# Substitutions in a minibinder against an ArsR-family regulator

The target is a DNA-binding transcriptional regulator of the ArsR family from Actinomycetes.

Target sequence: MANLDADAAATVAATLQALATPSRLLILTQLRQGPRAVTELAEAVGMEQSAVSHQLRLLRNLGLVTGTRQGRSIVYSLYDTHVAQLLDEAVYHVEHLRLGLVDRPDRAG

Starting binder sequence: SNKKYKKVIKELRELFEDDEKSREEIVELLRDFLEEEGLDLTPATAKRILIELAVFVLNNGDDDPEAFERAYEKAEDELERVVRRLRRQQ

Predicted starting complex, target first:
């Protein structure tokens, strides 16, 4: 990884800011599980379709998701494996804390 | 009043709402709009404007349609701040 200059740092920060809302994280983690149409995402996260659609368009413009028209609807996916990895690590950490309390033996020492 | 920034934001909103355009196409069209309004910007600068405005609208709109309307209204001032910053860098 190259050194992070000021312009690249601003772009990385903007990307992270776009992820920093529960509703957007819910949308993105649904997409981590597979491509979804807007109607499927709206139902899964309990939001209005128009709001989900607008967020997806902005996320597309930020390079976090991509959409493919299929008939009268658009099917969205995460932009690439890097976005998926970022989400995986965040979700995995939180899920590991939740599951670790169930299966975690007492610590040594 | 600053009618050109209002027009640029109106055009940008239409681009953000266009389901058929790629991110790269939107950057190029944004650059064209800004050049027509007298702003001589590199492609990298236009891309930065796109990113900053998209994040601004996203964070000010969140999941409320009326908040998105207000966010686009505020984006005129945000574009002015971005333009002032970019002019200072020249």
């Amino acid at each position: 990884m190259a050194n992070l200059d000021a312009d690249a740092a601003a772009t990385v920060a903007a990307t992270l800011q776009a992820l920093a809302t529960p509703s957007r994280l819910l949308i993105l983690t649904q997409l981590r599980q597979g491509p979804r149409a807007v109607t499927e995402l709206a139902e899964a996260v309990g939001m209005e379709q128009s709001a989900v659609s607008h967020q997806l368009r902005l996320l597309r413009n930020l390079g976090l998701v991509t959409g493919t028209r299929q008939g009268r609807s658009i099917v969205y996916s995460l932009y690439d494996t890097h976005v998926a990895q970022l989400l995986d690590e965040a979700v995995y950490h939180v899920e590991h804390l939740r599951l670790g309390l169930v299966d975690r033996p007492d610590r040594a020492g | 009043s600053n009618k050109k920034y209002k027009k640029v934001i109106k055009e940008l909103r239409e681009l953000f709402e266009d389901d058929e355009k790629s991110r790269e196409e939107i950057v190029e069209l944004l650059r064209d709009f800004l050049e027509e309004e007298g702003l001589d910007l590199t492609p990298a600068t236009a891309k930065r404007i796109l990113i900053e405005l998209a994040v601004f609208v996203l964070n000010n709109g969140d999941d409320d349609p009326e908040a998105f309307e207000r966010a686009y209204e505020k984006a005129e001032d945000e574009l002015e701040r971005v333009v002032r910053r970019l002019r200072r860098q020249q």

All structures and binding effects described here are computed, and none has been measured.

1. Y72Q is predicted to be harmful, and the starting design remains the incumbent. Y72, in the binder's fourth helix, lies against target H54 and forms a hydrogen bond with it. Glutamine can also form hydrogen bonds but has no ring to lay against a histidine, so the aromatic surface may be what matters. The variant cannot be placed reliably on the target, which leaves its contacts unknown.

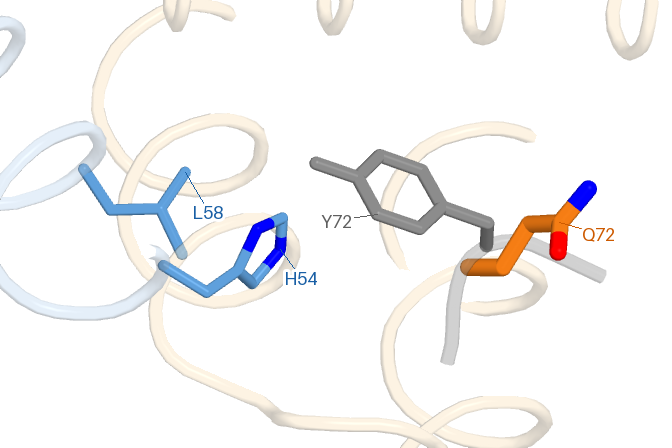
Y72Q overlaid on the earlier design's pose, with the old side chain in gray, the new one in orange and target H54 and L58 in blue. Here and below, any dashes link polar atoms that lie close in one sampled model; some don't hold up in repeat predictions, and the text doesn't count them.

2. D18Q leaves predicted affinity about where it was and is not carried forward. This binder loop residue hydrogen-bonds to target R60 through the backbone both before and after, which probably explains why its charge is dispensable. Elsewhere, binder V55 gains contact with target Q17, while binder E20 loses its salt bridge to target R69 and binder D63 its contact with target M47.

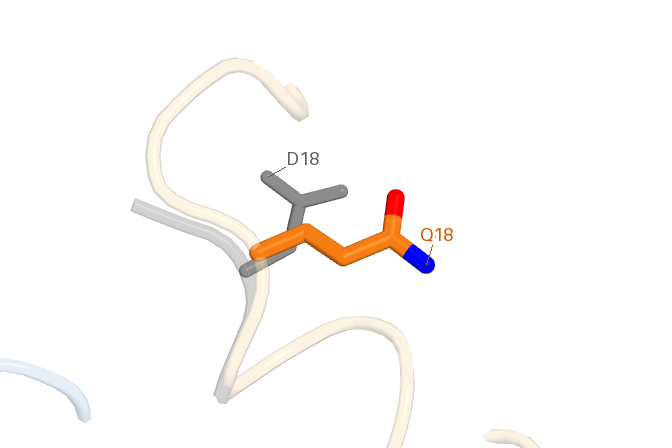
D18Q, with no target residue near enough to be drawn.

3. With P65E, the binder is predicted to bind more tightly, and this variant becomes the incumbent. The proline, in helix 4, only grazes target E48 and S50. Glutamate reaches target H54, resting against it and forming a hydrogen bond, and binder F68 picks up contact with target A51. A longer side chain that accepts hydrogen bonds seems well suited to this polar patch.

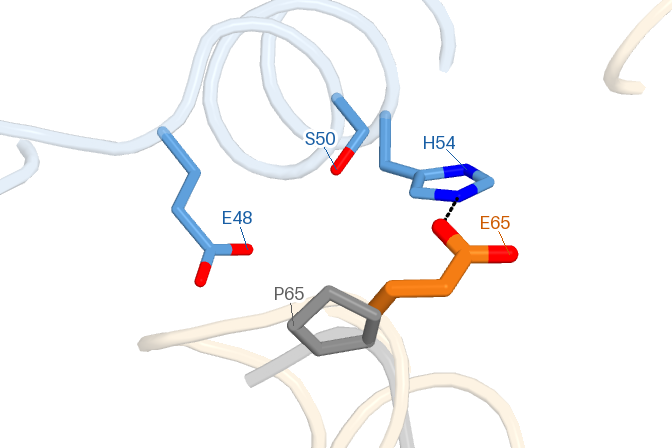
P65E beside target E48, S50 and H54.

4. F68N ranks far lower and is discarded. In the incumbent, this helix 4 phenylalanine covers target A51, H54, Q55 and L58, a stretch along one helix. No dependable pose emerges for the asparagine variant, but a small polar amide is unlikely to replace the broad nonpolar surface of the ring.

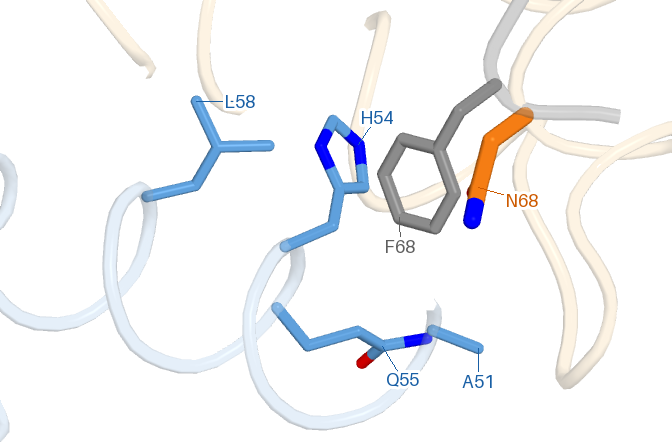
F68N with target A51, H54, Q55 and L58.

5. Predicted affinity falls with A54F, so alanine stays. From binder helix 3, A54 touches target L62, whereas phenylalanine extends to target L58 and N61 as well. Binder V55 also gains contact with target Q17, but the backbone hydrogen bond between binder D18 and target R60 disappears. The ring may gain its extra contact at the expense of the fit around it.

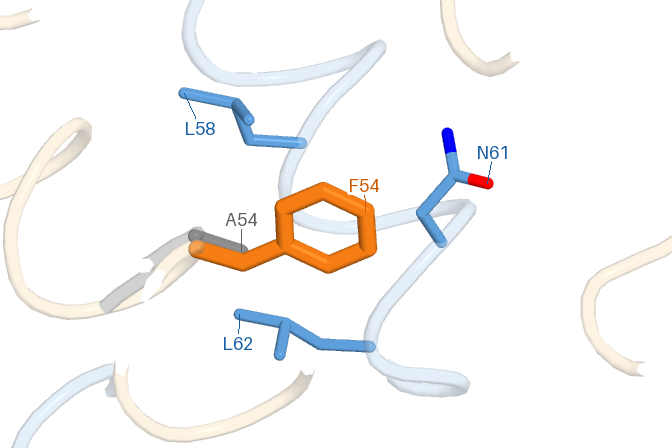
A54F facing target L58, N61 and L62.

6. F16I is expected to give a stronger binder and joins P65E in the incumbent. In helix 1, F16 rests against target L58 and N61, with a backbone hydrogen bond to the latter. Isoleucine instead meets target R57 and L58, and its backbone bond goes to target R60. The adjacent binder residue, E17, gains both packing and a backbone hydrogen bond with target R57. The smaller, branched hydrophobe may let this end of the helix settle more snugly.

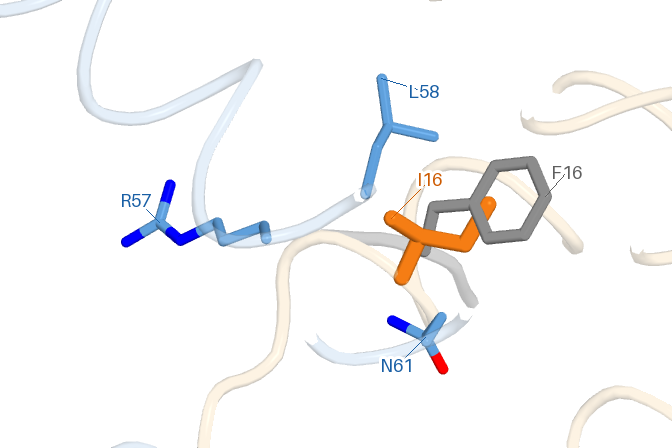
F16I with target R57, L58 and N61.

7. E65Q is predicted to bind more weakly, and the incumbent keeps its glutamate. Glutamine preserves the hydrogen bond to target H54 but loses the packing against target S50 and H54. The backbone bond from binder D18 to target R60 goes too. Because the two side chains are nearly the same size, the result suggests that the carboxylate offers something beyond length and a hydrogen bond.

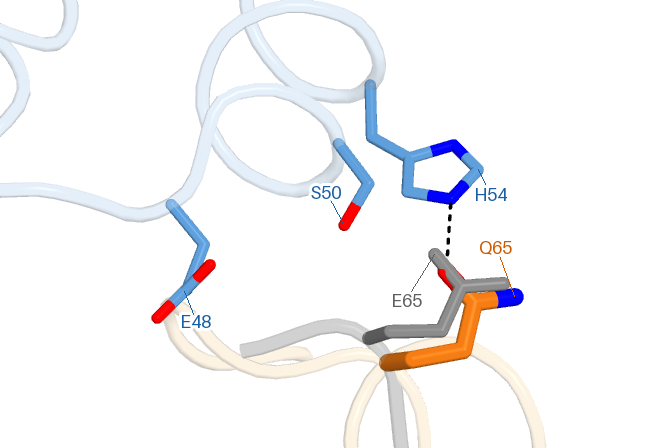
E65Q near target E48, S50 and H54.

8. L58W is predicted to be very harmful and is dropped. Binder L58, in helix 3, nestles among target R24, Q55 and the target's own L58. The tryptophan variant has no trustworthy placement, so the cause must be inferred: a rigid double ring is probably too large for a space that accommodates leucine.

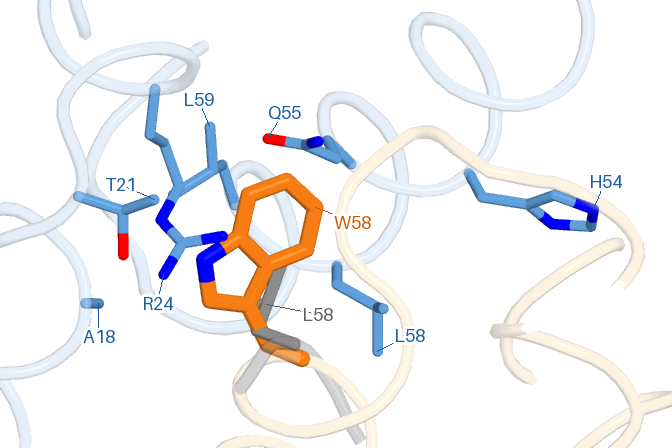
Binder L58W overlaid on the earlier design's pose, among target residues including R24, Q55 and L58.

9. E17K makes predicted affinity fall sharply, so glutamate is retained. At the end of binder helix 1, E17 hydrogen-bonds to target H54 and lies along target R57, with which it also has a backbone bond. Lysine keeps only a glancing contact with that arginine. Repulsion between the two positive side chains is a likely cause, together with the lost bond to the histidine.

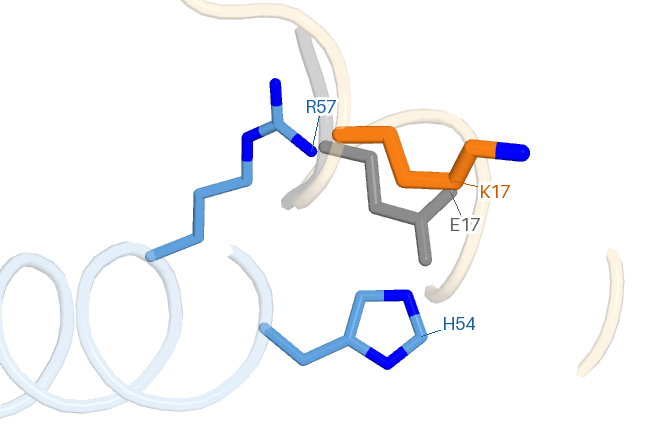
E17K beside target H54 and R57.

10. L58Y ranks far below the incumbent and is not kept. The binder gives up the leucine that fits against target R24, Q55 and L58, and the resulting complex is too uncertain to show what tyrosine does instead. As with tryptophan, a long, flat aromatic group appears to be a poor shape for the site.

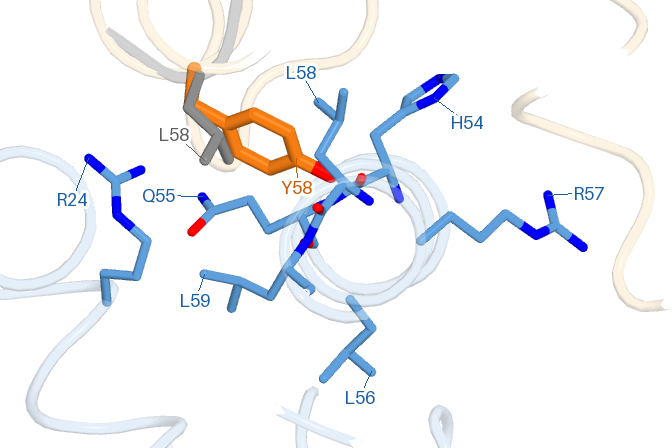
Binder L58Y overlaid on the earlier design's pose, with target R24 and H54 through L59.

11. L58E is expected to make a much weaker binder, and leucine stays. Glutamate might seem a natural partner for target R24, but no reliable pose supports such a salt bridge. Leucine also covers target Q55 and L58, and burying a carboxylate there would probably cost more than the arginine could repay. Bulk alone therefore seems not to explain this position's sensitivity.

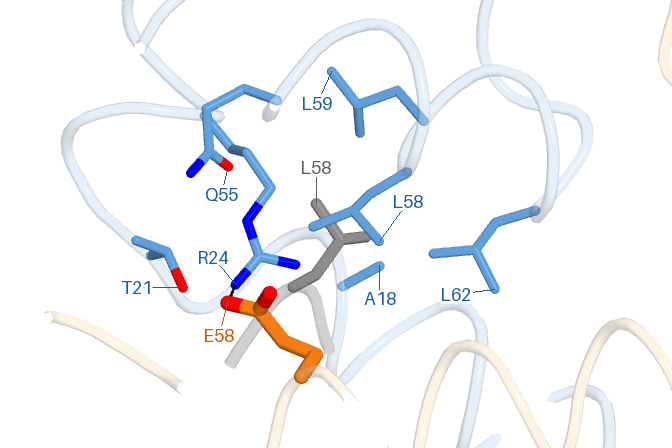
Binder L58E among target residues including R24, Q55, L58 and L62.

12. L50F is predicted to be helpful, making F16I+L50F+P65E the incumbent. Leucine at this helix 3 position has no consistent contact with the target, while phenylalanine reaches target N61. The ring plausibly adds a flat surface for the asparagine to rest on, and the variant comes out ahead even though binder E17 loses its backbone bond with target R57.

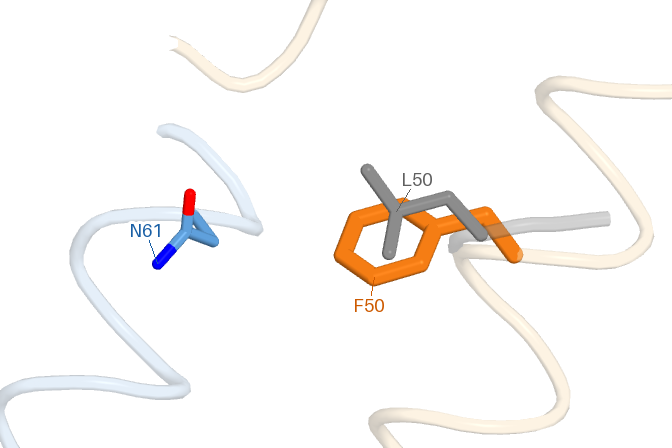
L50F next to target N61.

13. D62G is predicted to be harmless, ranking about level with the incumbent, which stays as it is. Either residue in this binder loop makes a backbone hydrogen bond with target Q55, and the variant adds contact between binder D64 and target E48. As at binder position 18, the aspartate side chain appears to contribute little.

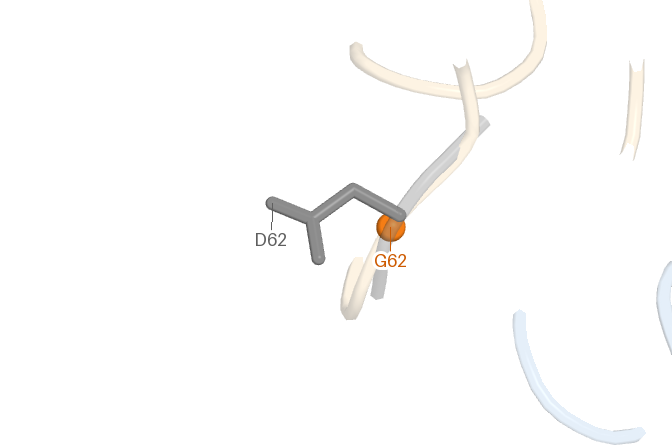
D62G, with no target residue close enough to appear.

14. With F50Y, predicted affinity falls, and phenylalanine is kept. Binder F50 sits against target N61, but tyrosine only brushes it. The sole chemical difference is a hydroxyl, which may lack room or be costly to remove from water, shifting the ring away. Of the three residues seen here, only phenylalanine maintains that packing.

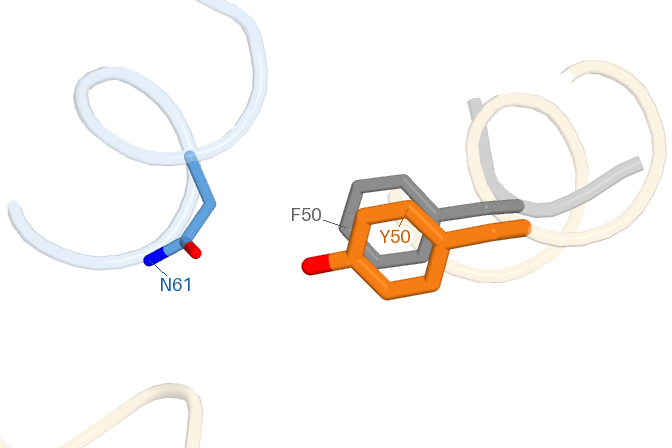
F50Y next to target N61.

15. L58Y, now made in the incumbent carrying F50, is predicted to bind far more weakly and is set aside. Here the binder's leucine has a backbone hydrogen bond to target R24 as well as its packing with target R24, Q55 and L58. Tyrosine again yields no credible pose, so the added ring at binder position 50 does not appear to compensate.

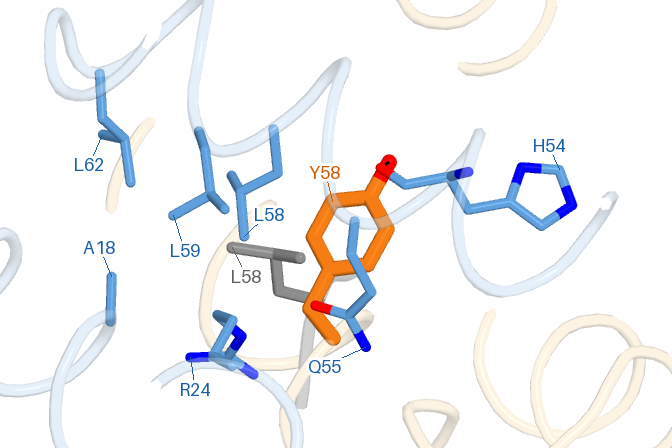
Binder L58Y with target A18, R24, H54, Q55, L58, L59 and L62.

16. L58D ranks much lower, leaving the incumbent unchanged. The variant's placement is unreliable, so the fate of leucine's contacts with target R24, Q55 and L58 cannot be read. Aspartate branches much as leucine does but is charged, which supports the inference that this site needs nonpolar character as well as a compact shape.

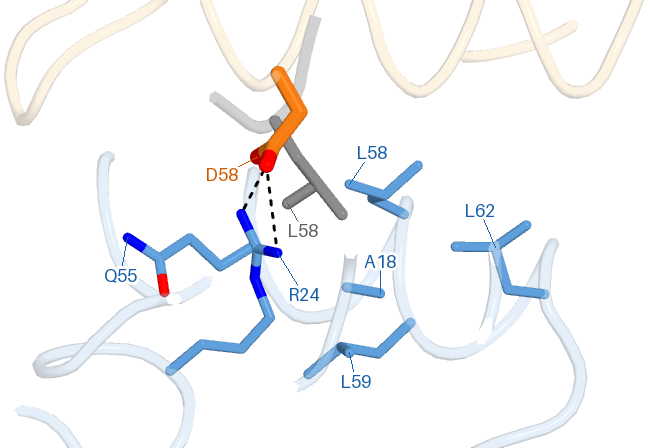
Binder L58D with target A18, R24, Q55, L58, L59 and L62.

17. A54F, this time alongside binder I16 and F50, is predicted to be very harmful and is not adopted. Phenylalanine again extends alanine's contact with target L62 to target L58 and N61, and binder D18 again loses its backbone bond to target R60. Now binder E17 also comes away from target R57. Crowding between the binder's rings at 50 and 54 near target N61 could explain why the penalty exceeds that in variant 5, although F16I has also entered since then and the two influences cannot be separated.

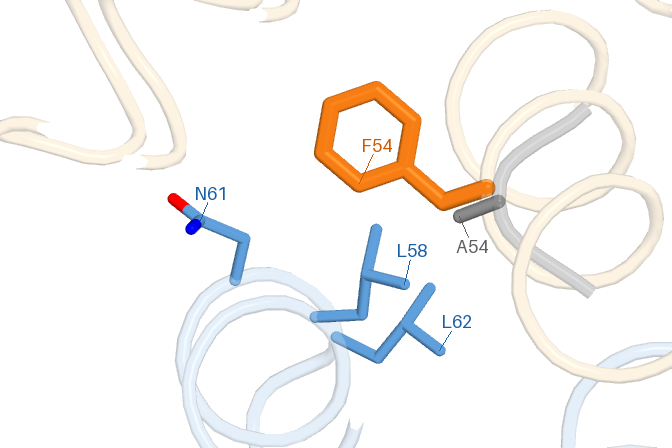
A54F with target L58, N61 and L62.

The best design overall is F16I+L50F+P65E. It ranks far higher than the start, and its interface is predicted with confidence.

Final binder sequence: SNKKYKKVIKELRELIEDDEKSREEIVELLRDFLEEEGLDLTPATAKRIFIELAVFVLNNGDDDEEAFERAYEKAEDELERVVRRLRRQQ

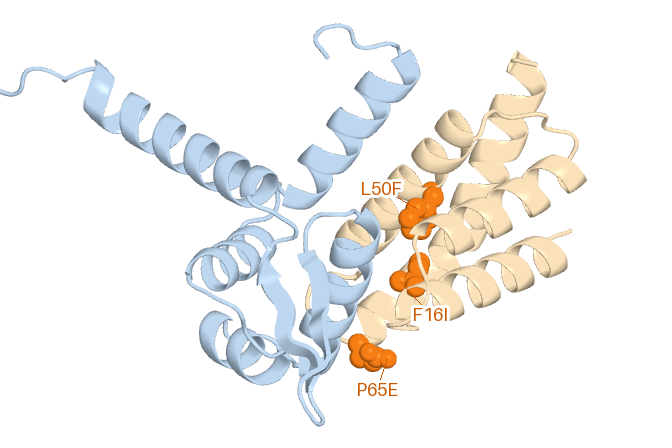
The whole final complex, with the target in pale blue, the binder in pale orange and the side chains changed by F16I+L50F+P65E as orange spheres.

The predictions favor a binder that covers the target helix from S50 to L62 with closely fitted nonpolar side chains. Binder position 58 calls for leucine against target R24, Q55 and L58, and position 68 prefers phenylalanine to a small amide. Isoleucine at binder position 16 suits target R57 and L58, and phenylalanine at 50 suits target N61. Binder position 54 is better left small against target L62. Binder I51, V55 and V57 add further packing, though no variant tests them.

Around this core, the predictions favor partners for target H54 and R57: tyrosine at binder position 72 and glutamates at 65 and 17. The final model also has untested salt bridges from binder D19 to target R60 and R69, and from binder R48 to target D7. Binder loop positions 18 and 62, which bond through the backbone, tolerate the substitutions tried. The changes to avoid in the binder are aromatic or acidic residues at 58, a bulky ring at 54, a positive charge at 17, a hydroxyl on the ring at 50, and amides in place of E65, F68 or Y72.